The surface covered by this nanobody lay mainly on two helical stretches of a bacterial protein annotated as the N-methyl-D-aspartate receptor NMDAR2C subunit, where arginines and lysines mixed with nonpolar side chains. Every structure and binding effect described here was a computational prediction, not a measurement.

Target sequence: MIAIAHWQKTWQQLGAEGNVELYELICARYAEPHRRYHTLQHLNECFNHFEQIREQATHPPEVELAIWFHDAIYELASKDNEQKSAEWVRTSVIAHGLPEAIGDRVYSLIMATKHDAIPTSRDAEVLVDVDLGILAAEPERFDEYEQQVRAEYKWVPELIYRRERGKILKGLMGRSQIYSTPLFQDRYEAKARQNLIRSLTKLT

Starting nanobody: QLQLVESGGGLVQAGGSMRLSCAASGSIRGYFLGWHRQAPGKQRELVAAILGGTTNYDDSVKGRFTISRDNTKNTVYLQMNSLKVEDTAVYYCARDTEDTPFFEYWGQGTQVTVSS

The predicted pose of the binder on its target:
């Protein structure tokens, strides 16, 4: 759950005391008025998904730190949100007096959430699967998520939005497996595909 | 250009079953495929869709209709069970394109008439 105690626990497990002002800045970013899906609700859902698979992570507190930061910078017209978020966590790790290697690994985890790249480490697989956990939500929550994403892109004309969104969903459906981890393949794959095809029928 | 040809329509009594087929002149593997229907005086509506191994159905046909496909025969099927008079319509097969999810290729349609 999103709380200062959870922030502190993440940093303590890495060997530092979490900066309170940074926590407040992170929370303020996820509360920005243009955000509809990429909010504190999204963070909380990611942490809930991560709790199911935590023991499969190589560095669980590094994955948690990546969750905190992965959408911390989210500008709707920007192509480099993930890179800026990854840079922010890397400088924050150094500022907390932690080894640069931790920052470099967390940077790489966030970069894996950017796009169509295939995760190349277990922790990247875990983080990307956690970020995609919303796809396997109950239909009511998934439909709400779709509305939240549409609202973030409300300036985009309807036909263009439907075409580009449909391409993204069709791309996910075209993968042999949406999720990389066996646990999420077993628990989430079928639910996600049902949600995605239902959304595709609405967009066409 | 891709051609889609429906077959298997006709007259059936309420409660009966019917299987529609849609032969494609090219590949259907990896494409979004759907069966639509249009009753007299009504708008065309999507009743069943398939992408990969995943299917989706309109609420009015769930549990009664089954969409399936055979990639080696480039054929899409619609098994219709427990037919109702309200299922009377022209049924169309459709496929999307490589670049968009929109149904761009359409068959000519096959008439299904359910008598009481």
């Amino acid at each position: 759950m999103i709380a200062i105690a959870h922030w502190q626990k993440t940093w303590q497990q890495l060997g530092a005391e979490g900066n309170v002002e940074l926590y407040e800045l992170i929370c303020a970013r996820y509360a920005e008025p243009h955000r509809r899906y990429h909010t504190l609700q999204h963070l909380n859902e990611c942490f809930n998904h991560f709790e199911q698979i935590r023991e499969q992570a190589t560095h669980p507190p590094e994955v948690e730190l990546a969750i905190w930061f992965h959408d911390a910078i989210y500008e709707l017209a920007s192509k480099d949100n993930e890179q800026k978020s990854a840079e922010w966590v890397r400088t924050s790790v150094i500022a907390h007096g932690l080894p640069e290697a931790i920052g470099d690994r967390v940077y790489s985890l966030i970069m894996a959430t950017k796009h169509d790249a295939i995760p190349t480490s277990r922790d990247a697989e875990v983080l990307v699967d956690v970020d995609l956990g919303i796809l396997a939500a109950e239909p009511e929550r998934f439909d709400e998520y779709e509305q939240q994403v549409r609202a973030e892109y409300k300036w985009v004309p309807e036909l263009i939005y439907r075409r580009e969104r449909g391409k993204i969903l069709k791309g996910l459906m075209g993968r042999s497996q949406i999720y990389s981890t066996p646990l999420f393949q077993d628990r989430y794959e079928a639910k996600a595909r049902q949600n995605l095809i239902r959304s595709l029928t609405k967009l066409t | 250009q891709l051609q889609l040809v429906e077959s298997g329509g006709g007259l059936v009594q309420a409660g009966g079953s019917m299987r529609l087929s849609c032969a494609a002149s090219g590949s259907i593997r990896g494409y979004f495929l759907g069966w639509h229907r249009q009753a007299p005086g009504k708008q065309r509506e999507l009743v069943a869709a398939i992408l990969g191994g995943t299917t989706n159905y309109d609420d009015s046909v769930k549990g009664r209709f089954t969409i399936s496909r055979d990639n080696t025969k480039n054929t899409v099927y619609l098994q219709m069970n427990s037919l109702k008079v309200e299922d009377t319509a022209v049924y169309y097969c459709a496929r999307d394109t490589e670049d968009t999810p929109f149904f761009e290729y359409w068959g000519q349609g096959t008439q299904v008439t359910v008598s009481s």

Numbering ran sequentially along each chain, not by an antibody scheme. In the starting binder, Phe32 of CDR1 rested on target Ile197, Leu200, Thr201 and Thr204. CDR2 lay over target Met173 and the helix from Arg193 to Thr201, while CDR3 reached the helix from Leu159 to Lys170, as well as Thr204. Each variant was made from the current lead, initially this starting design, and compared with it.

The Thr54Trp variant was predicted to bind far more weakly than the current lead. Thr54 of CDR2 had nestled among target Met173, Arg193, Gln194 and Ile197. The variant could not be placed reliably on the target, possibly because an indole was too bulky for that space.

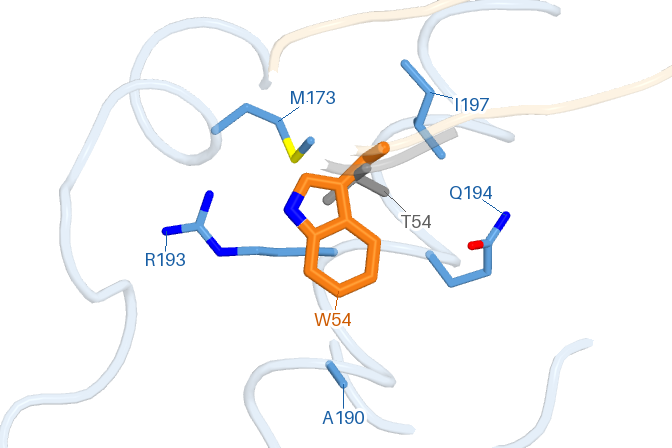
Thr54Trp near Met173, Arg193, Gln194 and Ile197, with the old side chain gray, the new one orange and target residues blue. Only one of the repeated predictions is pictured each time, with dashes for its possible hydrogen bonds; the description keeps to bonds found in a majority of the models.

In the presence of Leu51Ile, modelled binding appeared diminished. Leu51 of CDR2 had leaned on target Met173, and no dependable complex emerged with isoleucine. Since the two are equal in size, branching next to the backbone may have been the problem.

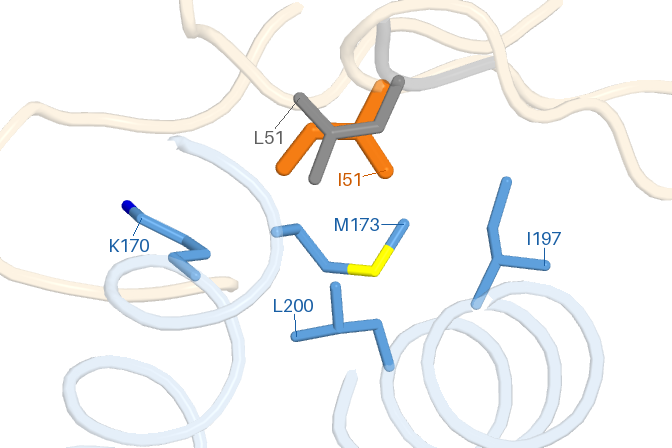
Leu51Ile with target Lys170, Met173, Ile197 and Leu200.

With Thr55Asn in place, predicted binding fell sharply. Thr55 of CDR2 had hydrogen-bonded to target Gln194 through the backbone, which asparagine could in principle also do. The variant's position on the target was uncertain, and the contacts did not explain the loss.

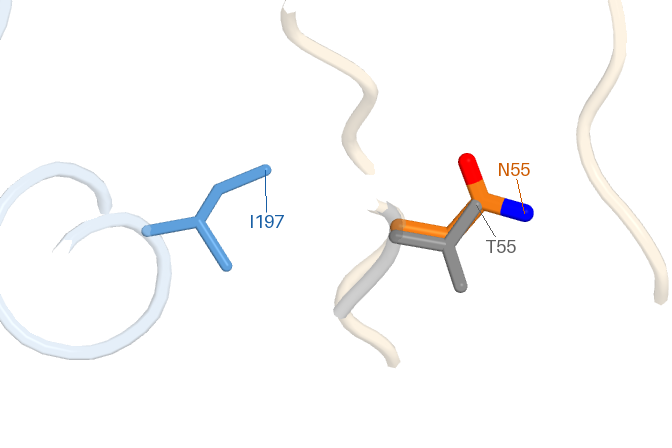
Thr55Asn beside target Ile197.

Following Pro101Trp, the target was expected to be bound less well than by the current lead. Pro101 of CDR3 had sat against target Gly166 and Thr204, whereas the variant had no well-defined binding mode. A compact ring that restrained the loop probably suited this spot better than a large aromatic group.

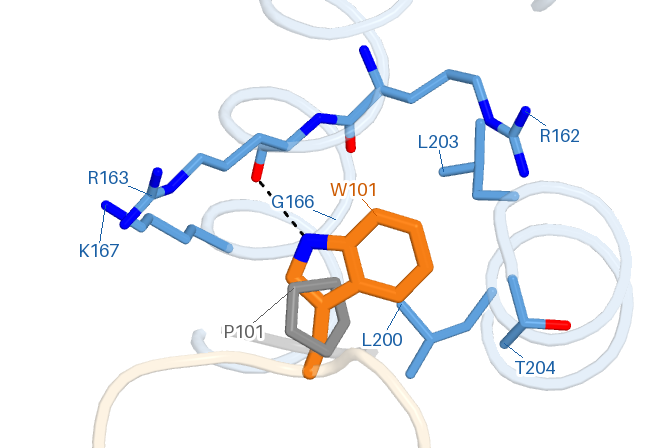
Pro101Trp amid target residues including Arg163, Gly166 and Thr204.

Thr100Ser pushed computed binding upward, and this variant became the current lead. Thr100 of CDR3 had only grazed target Lys170, but serine made a backbone hydrogen bond to it and also hydrogen-bonded to target Arg163. Binder Asn56 gained a hydrogen bond to target Thr201, and binder Pro101 met Arg163. Removing a methyl group may have let the loop settle closer.

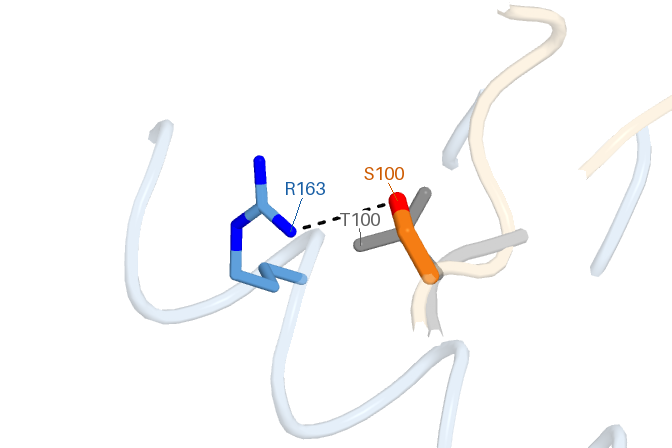
Thr100Ser beside target Arg163.

Pro101Asn, compared with the current lead, produced looser predicted binding. Asparagine kept proline's contacts with target Gly166 and Thr204 and traded Arg163 for Lys170 and Leu200, while binder Phe103 picked up Thr204. Those contacts did not account for the decline. As with tryptophan, losing proline's rigidity was a plausible cause.

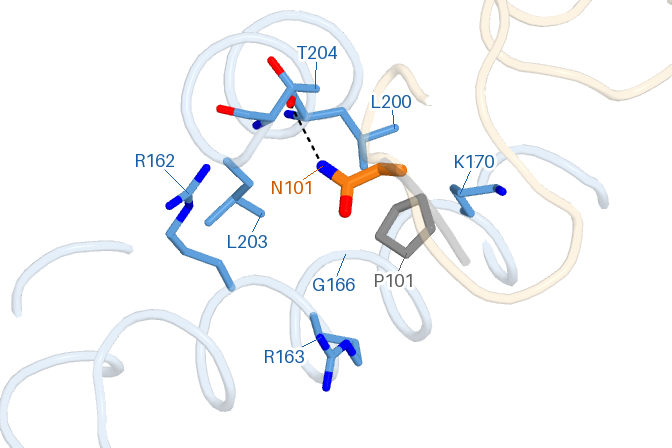
Pro101Asn with target Arg163, Gly166, Lys170, Leu200 and Thr204.

The Leu51Phe variant bound more tightly in the model and took over as the current lead. Where leucine had reached only target Met173, phenylalanine also touched Lys170 and Leu200. The larger ring seemed to bridge the two helices, offering a nonpolar face to methionine, leucine and the lysine's hydrocarbon stem.

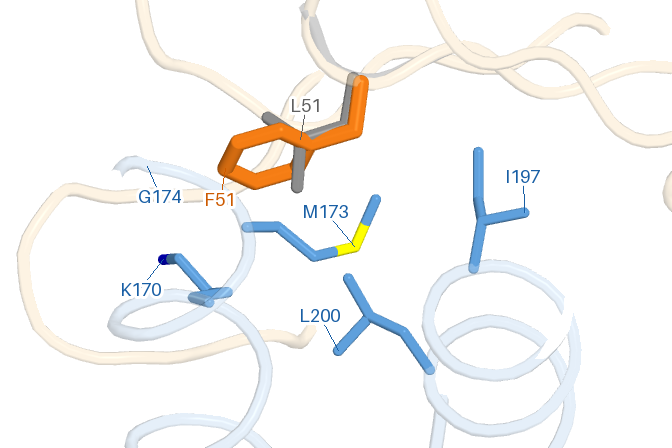
Leu51Phe with target Lys170, Met173, Gly174, Ile197 and Leu200.

In the presence of Asp96Gly, predicted binding appeared greatly diminished. Asp96 of CDR3 had formed a salt bridge with target Lys170. Glycine removed the negative charge and may also have loosened the loop, and no trustworthy complex was obtained.

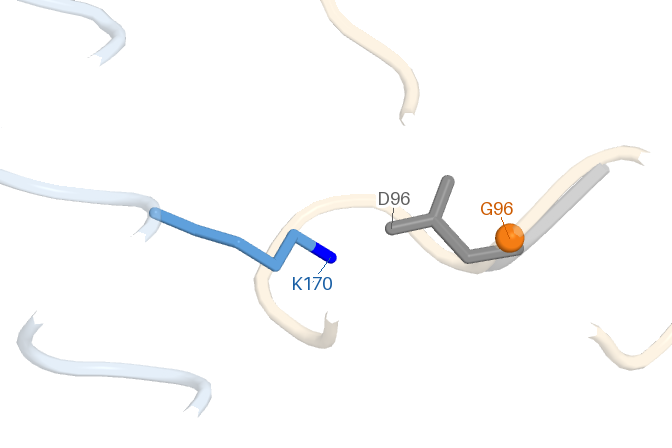
Asp96Gly laid onto the earlier design's pose, beside target Lys170.

With Asp96Ser in place, computed binding fell steeply. Serine offered a hydroxyl but could not pair charges with target Lys170, and its placement was also unresolved. Taken with the glycine result, this suggested that the carboxylate itself mattered.

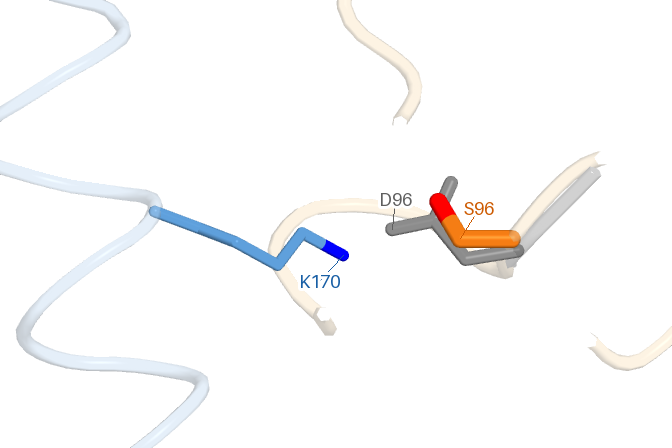
Asp96Ser laid onto the earlier design's pose, beside target Lys170.

Following Phe102Asp, the target was predicted to be bound less well than by the current lead. Phe102 of CDR3 had spread across target Leu159, Arg162, Arg163 and Thr204, whereas aspartate made only a salt bridge with Arg162. Binder Pro101 also lost target Arg163 and Gly166 while gaining Leu203. The charge pair apparently could not repay the lost aromatic packing.

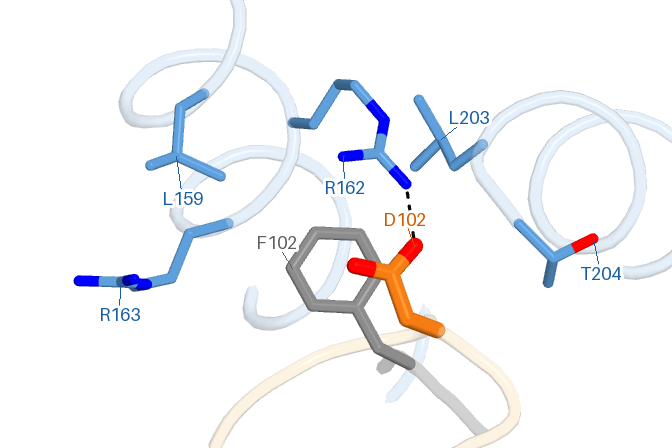
Phe102Asp with target Leu159, Arg162, Arg163, Leu203 and Thr204.

Phe32Val pushed modelled binding a long way down. The CDR1 phenylalanine had covered target Ile197, Leu200, Thr201 and Thr204, and the variant found no convincing fit. Valine, short and branched close to the backbone, probably could not reach this largely nonpolar patch.

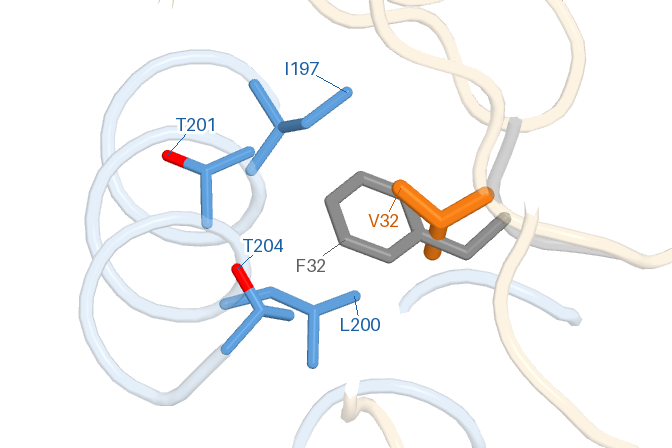
Phe32Val with target Ile197, Leu200, Thr201 and Thr204.

Gly30Asn produced tighter predicted binding than the current lead and was carried forward. Gly30 of CDR1 had made no consistent contact. Asparagine just brushed target Gly174, and binder Pro101 gained a contact with target Leu200. These small changes left the reason unclear, although replacing glycine may have steadied the loop.

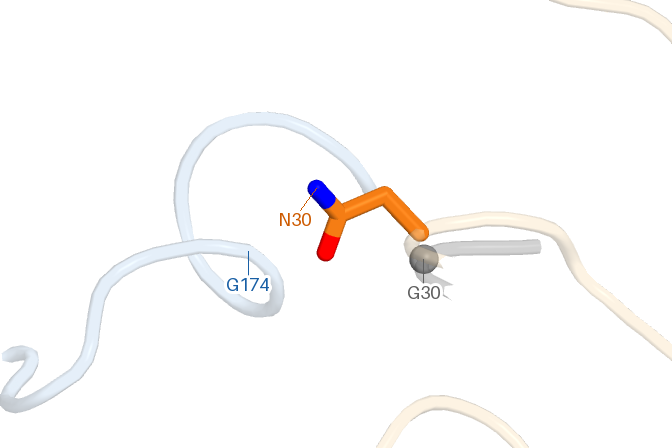
Gly30Asn beside target Gly174.

The Asn30Val variant and the current lead were predicted to bind about equally, so asparagine stayed. Valine had no lasting target contact, binder Asn56 lost its hydrogen bond to target Thr201, and binder Pro101 left target Leu200. The tie suggested that having a side chain at position 30 mattered more than touching target Gly174.

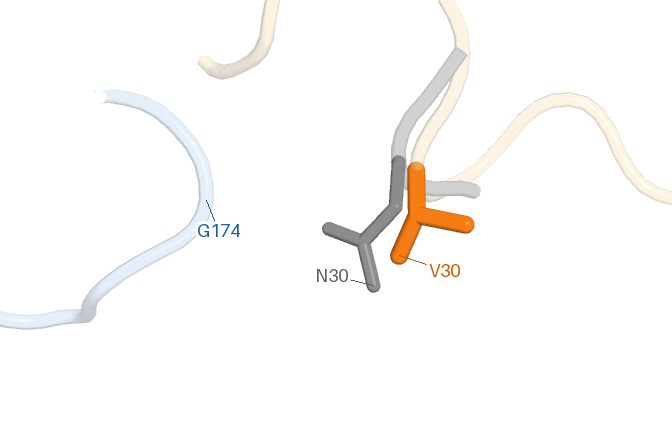
Asn30Val beside target Gly174.

In the presence of Phe32Leu, computed binding appeared enhanced, making this variant the current lead. Leucine held on to target Ile197 and Leu200 and gave up Thr201 and Thr204, while binder Pro101 gained target Leu203. The two aliphatic residues were probably the important part of the patch, and leucine, unlike valine, seemed long enough to reach them.

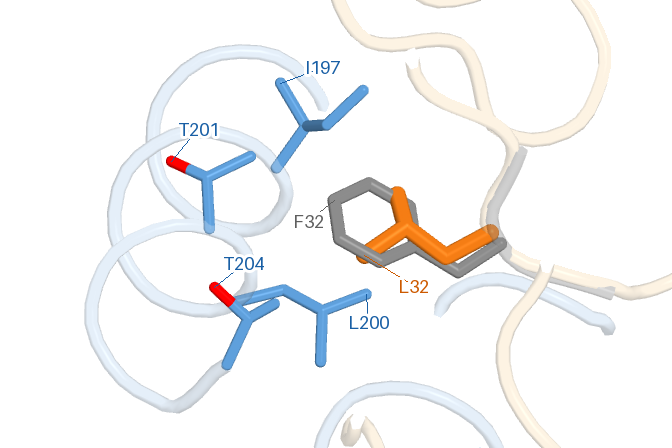
Phe32Leu with target Ile197, Leu200, Thr201 and Thr204.

With Thr97Ser in place, predicted binding fell. Both residues at this CDR3 position made the backbone hydrogen bond to target Lys170, so the contacts offered no explanation. Threonine's branch may have helped hold the loop's shape.

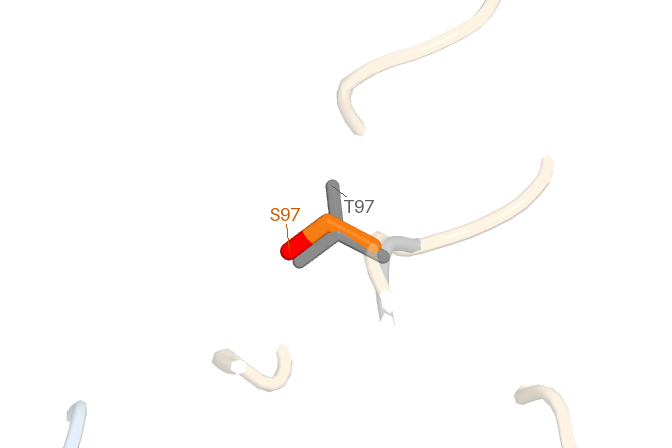
Thr97Ser, with no target residue close enough to be drawn.

Following Phe51Leu, the target was expected to be bound far less well than by the current lead. Restoring leucine kept target Met173 but dropped Lys170 and Leu200. Binder Leu32 also lost target Leu200, and binder Pro101 exchanged target Leu203 for Arg163. The ring therefore appeared to support neighboring contacts as well as its own.

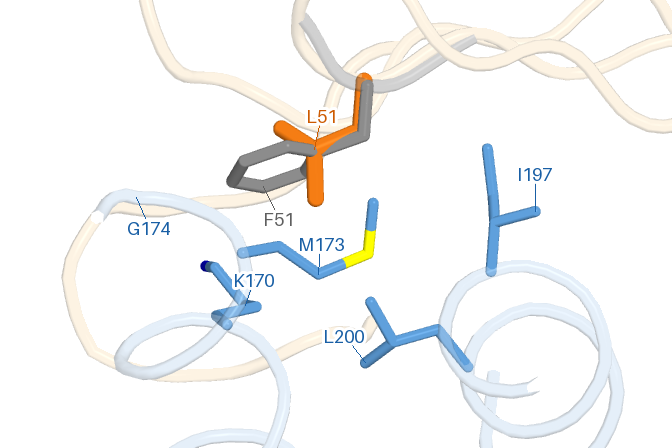
Phe51Leu with target Lys170, Met173, Gly174, Ile197 and Leu200.

The best design overall carried four substitutions, Gly30Asn, Phe32Leu, Leu51Phe and Thr100Ser, and was predicted to bind far better than the starting nanobody.

Final sequence: QLQLVESGGGLVQAGGSMRLSCAASGSIRNYLLGWHRQAPGKQRELVAAIFGGTTNYDDSVKGRFTISRDNTKNTVYLQMNSLKVEDTAVYYCARDTEDSPFFEYWGQGTQVTVSS

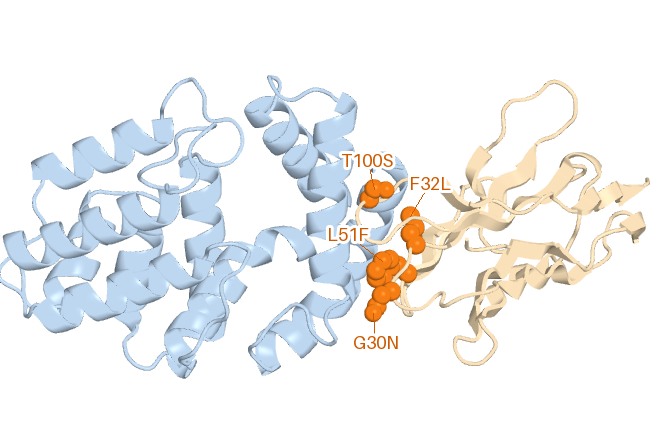
The final complex, with the target pale blue, the binder pale orange and side chains that differed from the start as orange spheres.

The predictions favored a binder that combined nonpolar packing with a polar grip on target Lys170. The packing called for an aromatic ring at binder position 51 against target Met173 and Leu200, leucine at 32 against Ile197 and Leu200, and phenylalanine at 102 across Leu159, Arg162 and Arg163. The grip came from the charge of binder Asp96 and from backbone hydrogen bonds at Thr97 and Ser100. Proline was preferred at 101 and threonine at 54 and 55, while position 30 accepted either asparagine or valine.

The predictions disfavored removing the charge at 96, putting tryptophan at 54 or 101, using leucine or isoleucine at 51, and shortening 32 to valine. They also disfavored trading the ring at 102 for aspartate, even with target arginines close by.